# Fitting a minibinder to the strand edges of a DUF4279 protein

The edge of a β-strand poses a double problem for a binder. Its backbone needs hydrogen-bond partners in the right register, while the side chains beside it need neighbors of matching shape and polarity. Here a 64-residue minibinder faces that problem on a DUF4279 domain-containing protein from Pseudomonadota.

Target sequence: MITTVNQDDCLDYFVVVHGIDPQTYERMAVHFECRRGGVRPTDQSRFISIPVTVGTLGSTLAWVKTELNGRHYELHLIVSVATNLSWGEVLIPAQIALLAGQAEAAIKIVFQLKRT

Starting binder: DSEDALLIPKSVSISVLDADGKILKEIPPMKIPDDGTMDLSEIFRRAREKVGDSFSAIRLSLRQ

Co-folded model of the target and the binder:
């Protein structure tokens, strides 16, 4: 028997690039049409958070690796899980782990409250 | 009193699954930190390393 909750309602994925300068942030923000991100309080470096899907993760990671080749940055894959589930099961495809591992991205799960 | 606070899961258990949904490896329940963030990089890496090509998904099972 296969019993799963609707994954599309519960999961969002983000590629987060930390440690970039303001010019790099602007270039990425224009390219991805995305201005999510900010400044890390601890070191004042900028970061950008790029929404992705399982289908766009690979190309997004490849673009970042090529565009930032030779620069210092940290690459995180954020899996955001809506926490309106007091119980339940969420499936993360192995392809997520494969692509993140190939890009040397850390994988972090963030549980968030889903408001109604 | 907030309904959001009452709905926060307290722990998660992790199962490594094959394509048929069979459990290849099970990791005991872990407490979800107060900030809601967990670094699962090592778990994903070990899942790929230990079970190889059979690895199809990671299942997170949430508990109150």
């Amino acid at each position: 028997m296969i019993t799963t909750v609707n994954q599309d309602d519960c999961l969002d994925y983000f590629v987060v690039v930390h440690g970039i300068d303001p010019q790099t942030y602007e270039r990425m923000a224009v390219h991805f049409e995305c201005r999510r991100g900010g400044v890390r309080p601890t070191d004042q470096s900028r970061f950008i958070s790029i929404p992705v899907t399982v289908g766009t993760l690979g190309s997004t990671l490849a673009w970042v690796k090529t565009e930032l080749n030779g620069r210092h940055y940290e690459l995180h894959l954020i899996v955001s899980v809506a926490t309106n589930l007091s119980w339940g099961e969420v499936l993360i495809p192995a392809q997520i782990a494969l692509l993140a591992g190939q890009a040397e991205a850390a994988i972090k799960i963030v549980f968030q409250l889903k408001r109604t | 009193d907030s309904e959001d606070a009452l709905l926060i899961p307290k722990s998660v258990s992790i199962s490594v699954l094959d394509a048929d949904g069979k459990i290849l490896k099970e990791i005991p329940p872990m407490k979800i930190p107060d900030d809601g963030t967990m670094d699962l990089s090592e778990i994903f890496r070990r899942a790929r390393e230990k079970v190889g090509d059979s690895f199809s998904a990671i299942r997170l099972s949430l508990r109150q």

All structures and binding effects here come from computer prediction, with no laboratory test. Each step alters the incumbent, the best design so far, and is judged against it. Below, residues numbered up to 64 are the binder's, and higher numbers are the target's.

At the start, the binder's fourth strand and nearby backbone (56–64) pair with target residues 86–94. A second stretch (36–41) pairs with target residues 107–111.

## The loops and the helix

What does D4Q do to the N-terminal loop, where D4 forms a salt bridge with the target's R115? Predicted affinity is essentially unchanged, and D4 stays. Glutamine gives up the ion pair and rests against L113, so the bridge appears dispensable.

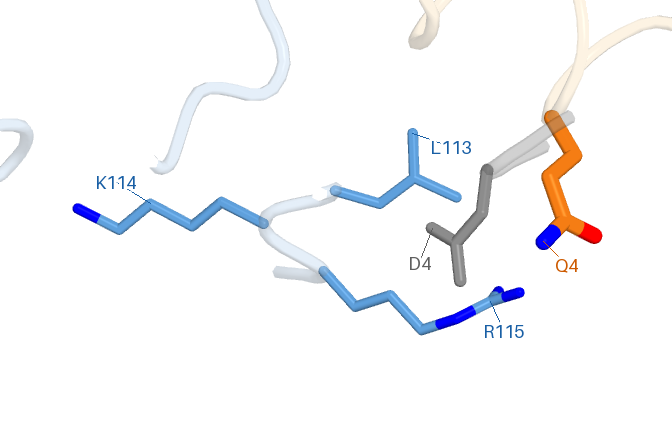
D4Q near L113, K114 and R115, with the old side chain gray, the new one orange and target residues blue. Only one of the repeated predictions is pictured each time, with dashes for its possible hydrogen bonds; only those that persist from model to model count as bonds in the text.

How does F55M fare in the loop before the fourth strand, where F55 lies against A94 and A97 of a target helix? The variant is more likely to bind, by the model, and becomes the incumbent. Methionine keeps only A94. Elsewhere L60 reaches F111, while T37 leaves V110 and F44 leaves I92. A flexible side chain may let the strand settle differently, though the contacts offer no clear explanation.

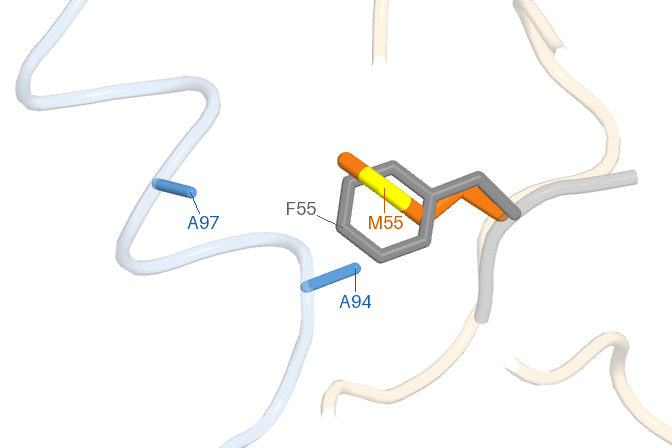
F55M beside the target's A94 and A97.

What follows from L6F, at a loop leucine that only grazes L85? The score rates the two designs alike, so the incumbent stands. The ring finds no lasting partner, which suggests that extra hydrophobic area here goes unused.

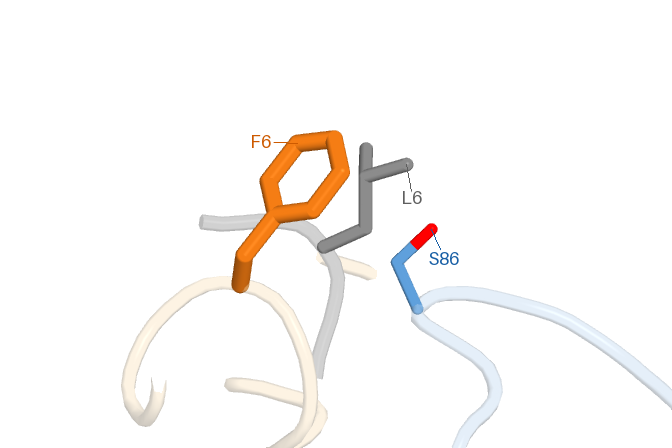
L6F near the target's S86.

What happens with R48P in the binder's helix, where R48 leans on L98? The model finds binding about as likely as before, and the change is dropped. Proline still touches L98, F44 adds I92 and I109, and R45 hydrogen-bonds to the backbone of A105. These gains may offset the strain proline usually puts on a helix.

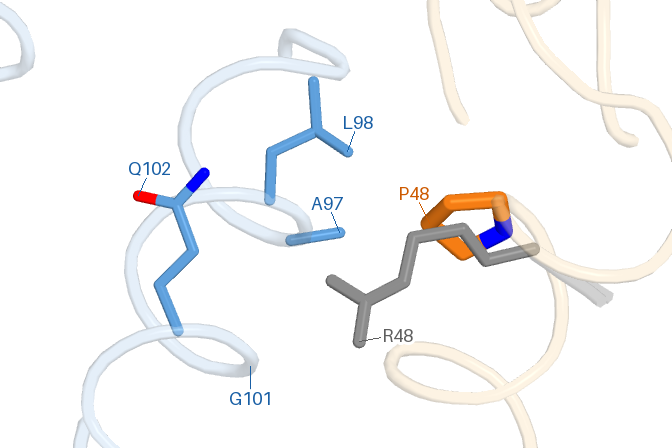
R48P with the target's A97, L98, G101 and Q102.

## The paired strands

What comes of combining I32W with S56M? In the incumbent, the loop residue I32 packs against F111, and S56 begins the fourth strand with a backbone hydrogen bond to A94. Predicted affinity decreases sharply, and neither change is kept. M56 preserves the bond and W32 touches both I109 and F111, but V12, M38 and L60 all lose F111. The large indole plausibly crowds them out, although the two changes are not tested apart.

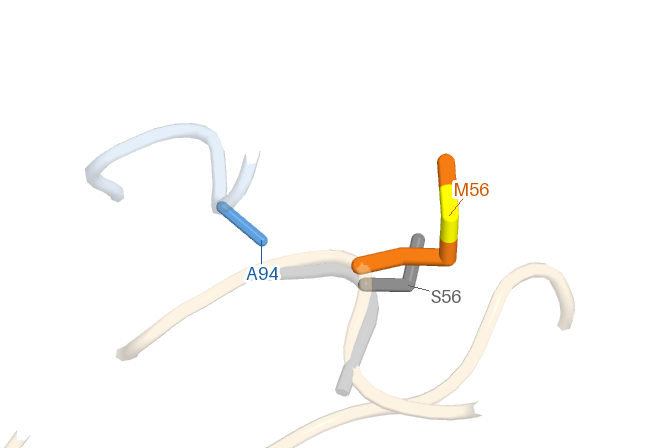
S56M, one of two changes in this step, beside the target's A94.

How does the fourth strand respond to L60V, given that L60 bonds to the V90 backbone and packs against I92 and F111? The variant is level with the incumbent by the score and does not replace it. Valine keeps the bond and packs against V90 and I109 instead, while M38 also reaches I109. This hydrophobic patch seems able to rearrange around a smaller aliphatic residue.

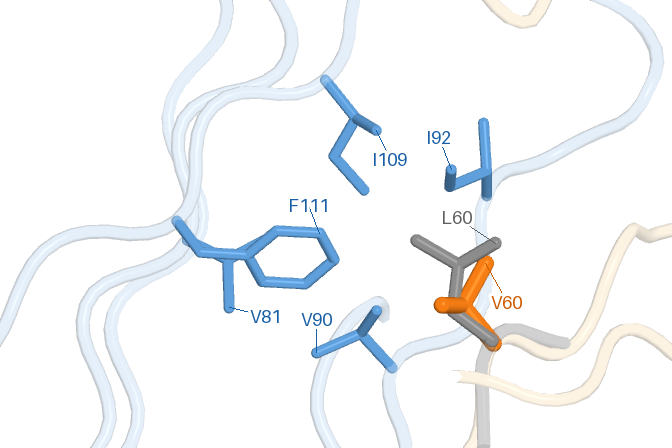
L60V among the target's V81, V90, I92, I109 and F111.

What is the effect of D39A in the third strand, where D39 lies along K108? The design is less likely to bind, by the model, so D39 remains. Alanine merely brushes I107 and K108. A methyl group may cover too little of this edge, and it also removes a negative charge near the lysine.

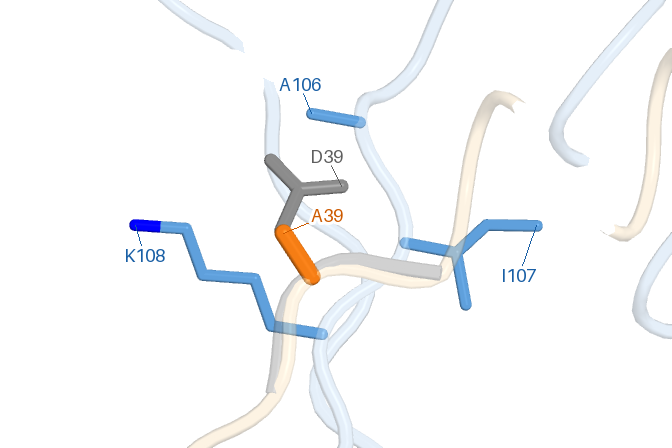
D39A beside the target's A106, I107 and K108.

And R59K, where the fourth strand's R59 touches L91 and forms a salt bridge with E89? Predicted affinity holds steady, and arginine stays. Lysine reproduces both interactions, so either long, positively charged side chain appears to serve.

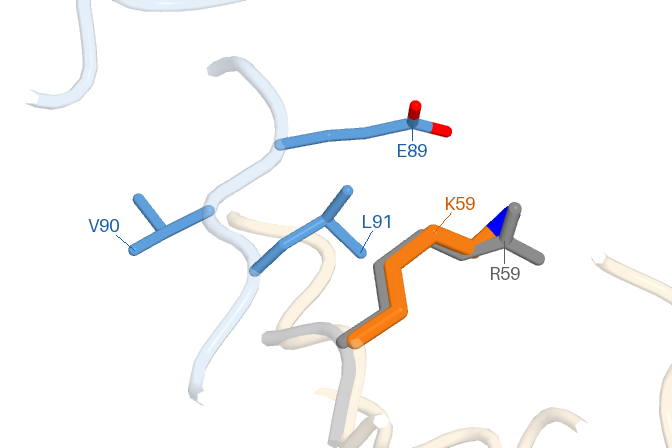
R59K with the target's E89, V90 and L91.

What if D39I is paired with A57M? D39 rests on K108, while A57 in the fourth strand lightly touches L91 through A94. The pair is neither superior nor inferior by the score and is set aside. I39 maintains the K108 contact, and M57 spreads over L91, I92 and P93. Compared with D39A, this hints that size matters more than charge at 39, though M57 could be masking a loss.

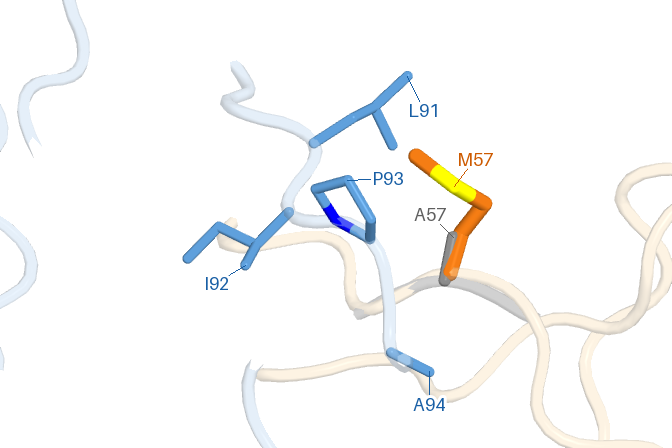
A57M, made together with D39I, by the target's L91, I92, P93 and A94.

How do G36F and L60W behave together? The loop residue G36 bonds to the F111 backbone, and L60 sits against I92 and F111 while bonding to V90. The model makes binding far less likely, and the incumbent remains. Both backbone bonds survive, F36 packs against F111, and W60 meets V90, I92 and I109. However, V12 loses F111, R48 loses L98 and R59 loses L91. The added bulk may push the surfaces out of fit, or the loop may need glycine's flexibility.

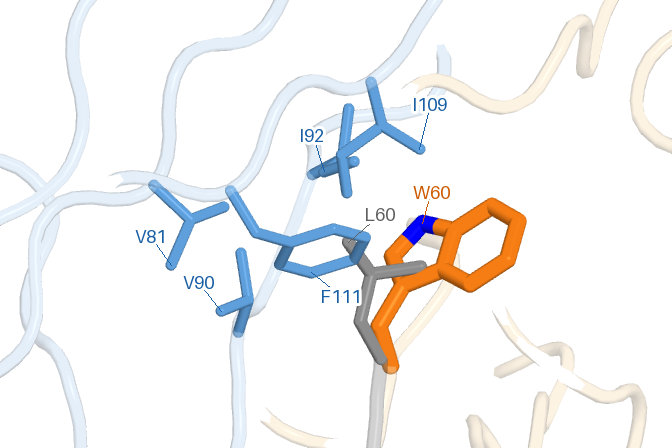
L60W, made together with G36F, among the target's V81, V90, I92, I109 and F111.

What about I8M with L60K, replacing a loop isoleucine that skims L113 and the leucine against I92 and F111? Predicted affinity decreases steeply, and both are discarded. The model cannot place this binder with confidence. Burying a charge among hydrophobic residues is the likeliest cause, but I8M may contribute.

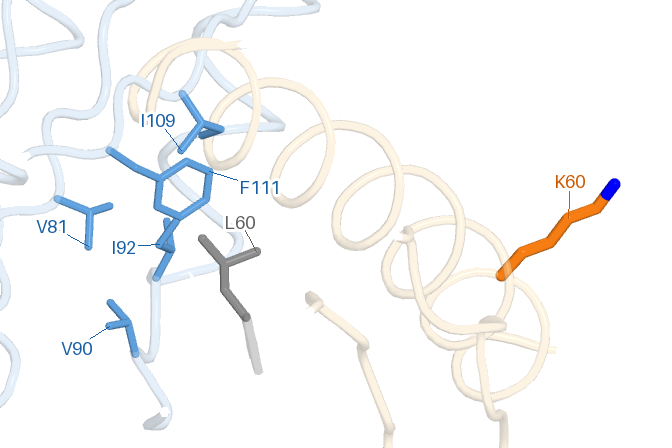
L60K, overlaid on the earlier design's pose, among the target's V81, V90, I92, I109 and F111.

## The N-terminal loop, strand and helix together

Where do P9I and I58L lead? P9 sits loosely by L85, S86 and L113, and I58 pairs its backbone with I92. This design is superior by the score and takes over as the incumbent. I9 lightly touches T83, L85 and S86, and L58 keeps the backbone bond. The helix contacts shift: L40 gains V79 and I92, while F44 leaves I107 and R48 leaves L98. T37 also replaces D39 against K108. Better seating of L40 may explain the gain, which cannot be assigned to either change alone.

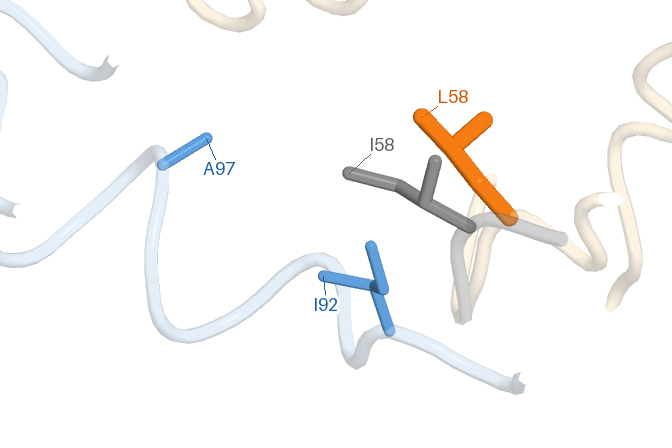
I58L, made together with P9I, near the target's I92 and A97.

What results from L6D with M55F, when L6 and M55 make only glancing contact with L113 and A94, respectively? Predicted affinity stays about the same, so the incumbent holds. D6 remains marginal and F55 packs against A94. L7 gains F111 and Q112, and I8 gains N84, but L40 loses V79 and I92, and F44 loses A94. Gains in the loop may cancel losses at the helix.

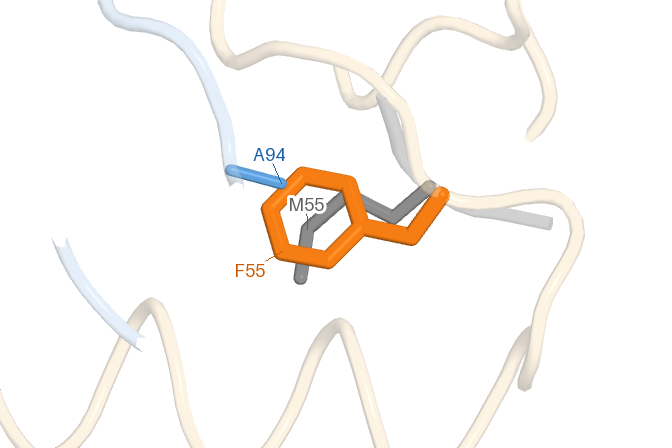
M55F, made together with L6D, beside the target's A94.

How does S41T combine with S61R? S41 in the helix hydrogen-bonds to the I107 backbone, and S61 in the fourth strand hydrogen-bonds to E89. The variant is inferior by the score and is not carried forward. T41 keeps its bonds and R61 forms a salt bridge with E89, yet L40 loses its packing against V79, I92 and I107. Threonine's extra methyl could disturb its neighbor, though R61 could also be responsible.

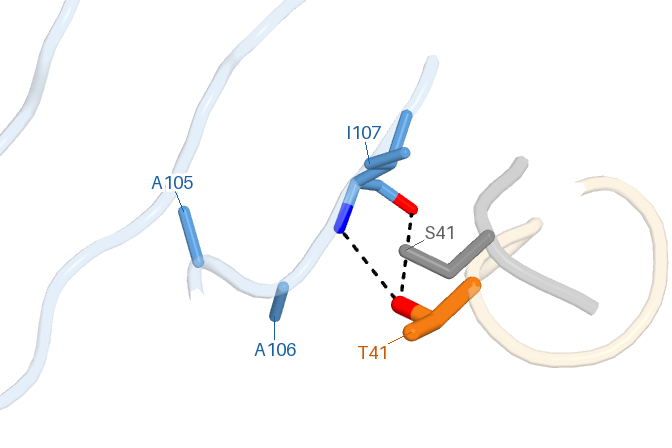
S41T, made together with S61R, by the target's A105, A106 and I107.

What does L6D do alongside S56A, with L6 at the fringe of L113 and S56 bonded to the A94 backbone? Predicted affinity increases, and this becomes the incumbent. D6 still only grazes L113, and A56 keeps the bond. L7 again gains F111 and Q112, and I8 gains N84, this time without losses at L40. Since these loop contacts appear in both L6D variants, aspartate probably repositions the loop, though its share of the improvement is unknown.

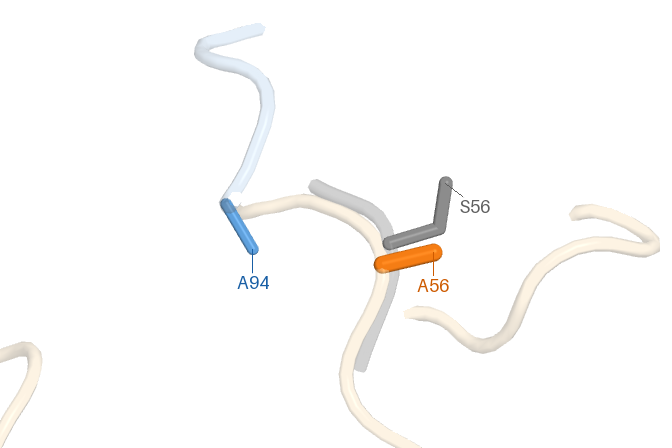
S56A, made together with L6D, beside the target's A94.

What do L40R and F44Y do in the helix? L40 touches V79, I92, I107 and I109 and bonds to the I107 backbone, while F44 covers I92, A94, I96, A97 and I107. The design is much less likely to bind, by the model, and is rejected. No reliable placement emerges. The changes bring a charge and a hydroxyl to a nonpolar surface, where losing contact with water is probably costly.

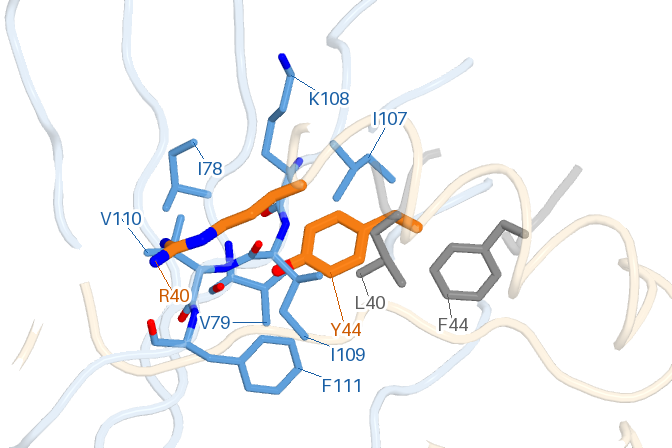
L40R and F44Y, overlaid on the earlier design's pose, with target residues I78, V79 and I107 through F111.

## The whole interface

The best design carries L6D, P9I, F55M, S56A and I58L. Its predicted affinity is far above that of the start, and its interface is modelled with confidence.

Final binder: DSEDADLIIKSVSISVLDADGKILKEIPPMKIPDDGTMDLSEIFRRAREKVGDSMAALRLSLRQ

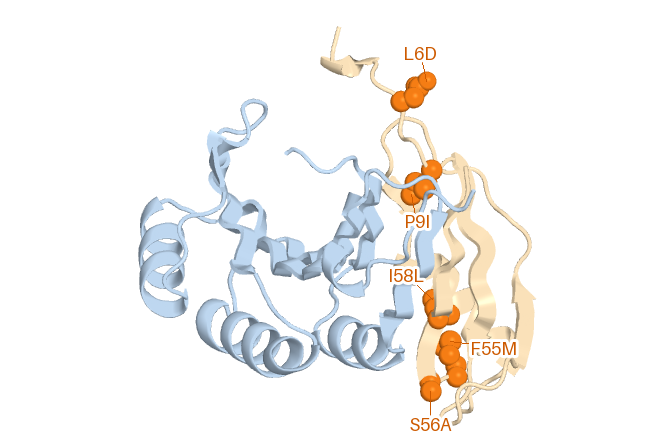
The final complex, with the target pale blue, the binder pale orange and side chains that differ from the start as orange spheres.

The predictions favor backbone pairing along both target edges: binder positions 56, 58, 60, 62 and 64 with A94, I92, V90, G88 and S86, and positions 36, 38, 40 and 41 with F111, I109 and I107. Between the edges, they favor nonpolar side chains. L40 and F44 cover the patch around I92 and I107, while L7, V12, I32, M38, L60 and L62 gather around F111. Position 60 accepts leucine or valine.

At the rim, the model accepts either arginine or lysine at 59, facing E89, and prefers more than a methyl at 39. Its best design keeps S41 and combines aspartate at 6 and isoleucine at 9 with methionine, alanine and leucine at 55, 56 and 58. The combinations to avoid, on these predictions, put charge at 40 or 60, or large aromatic rings at 32, 36 or 60.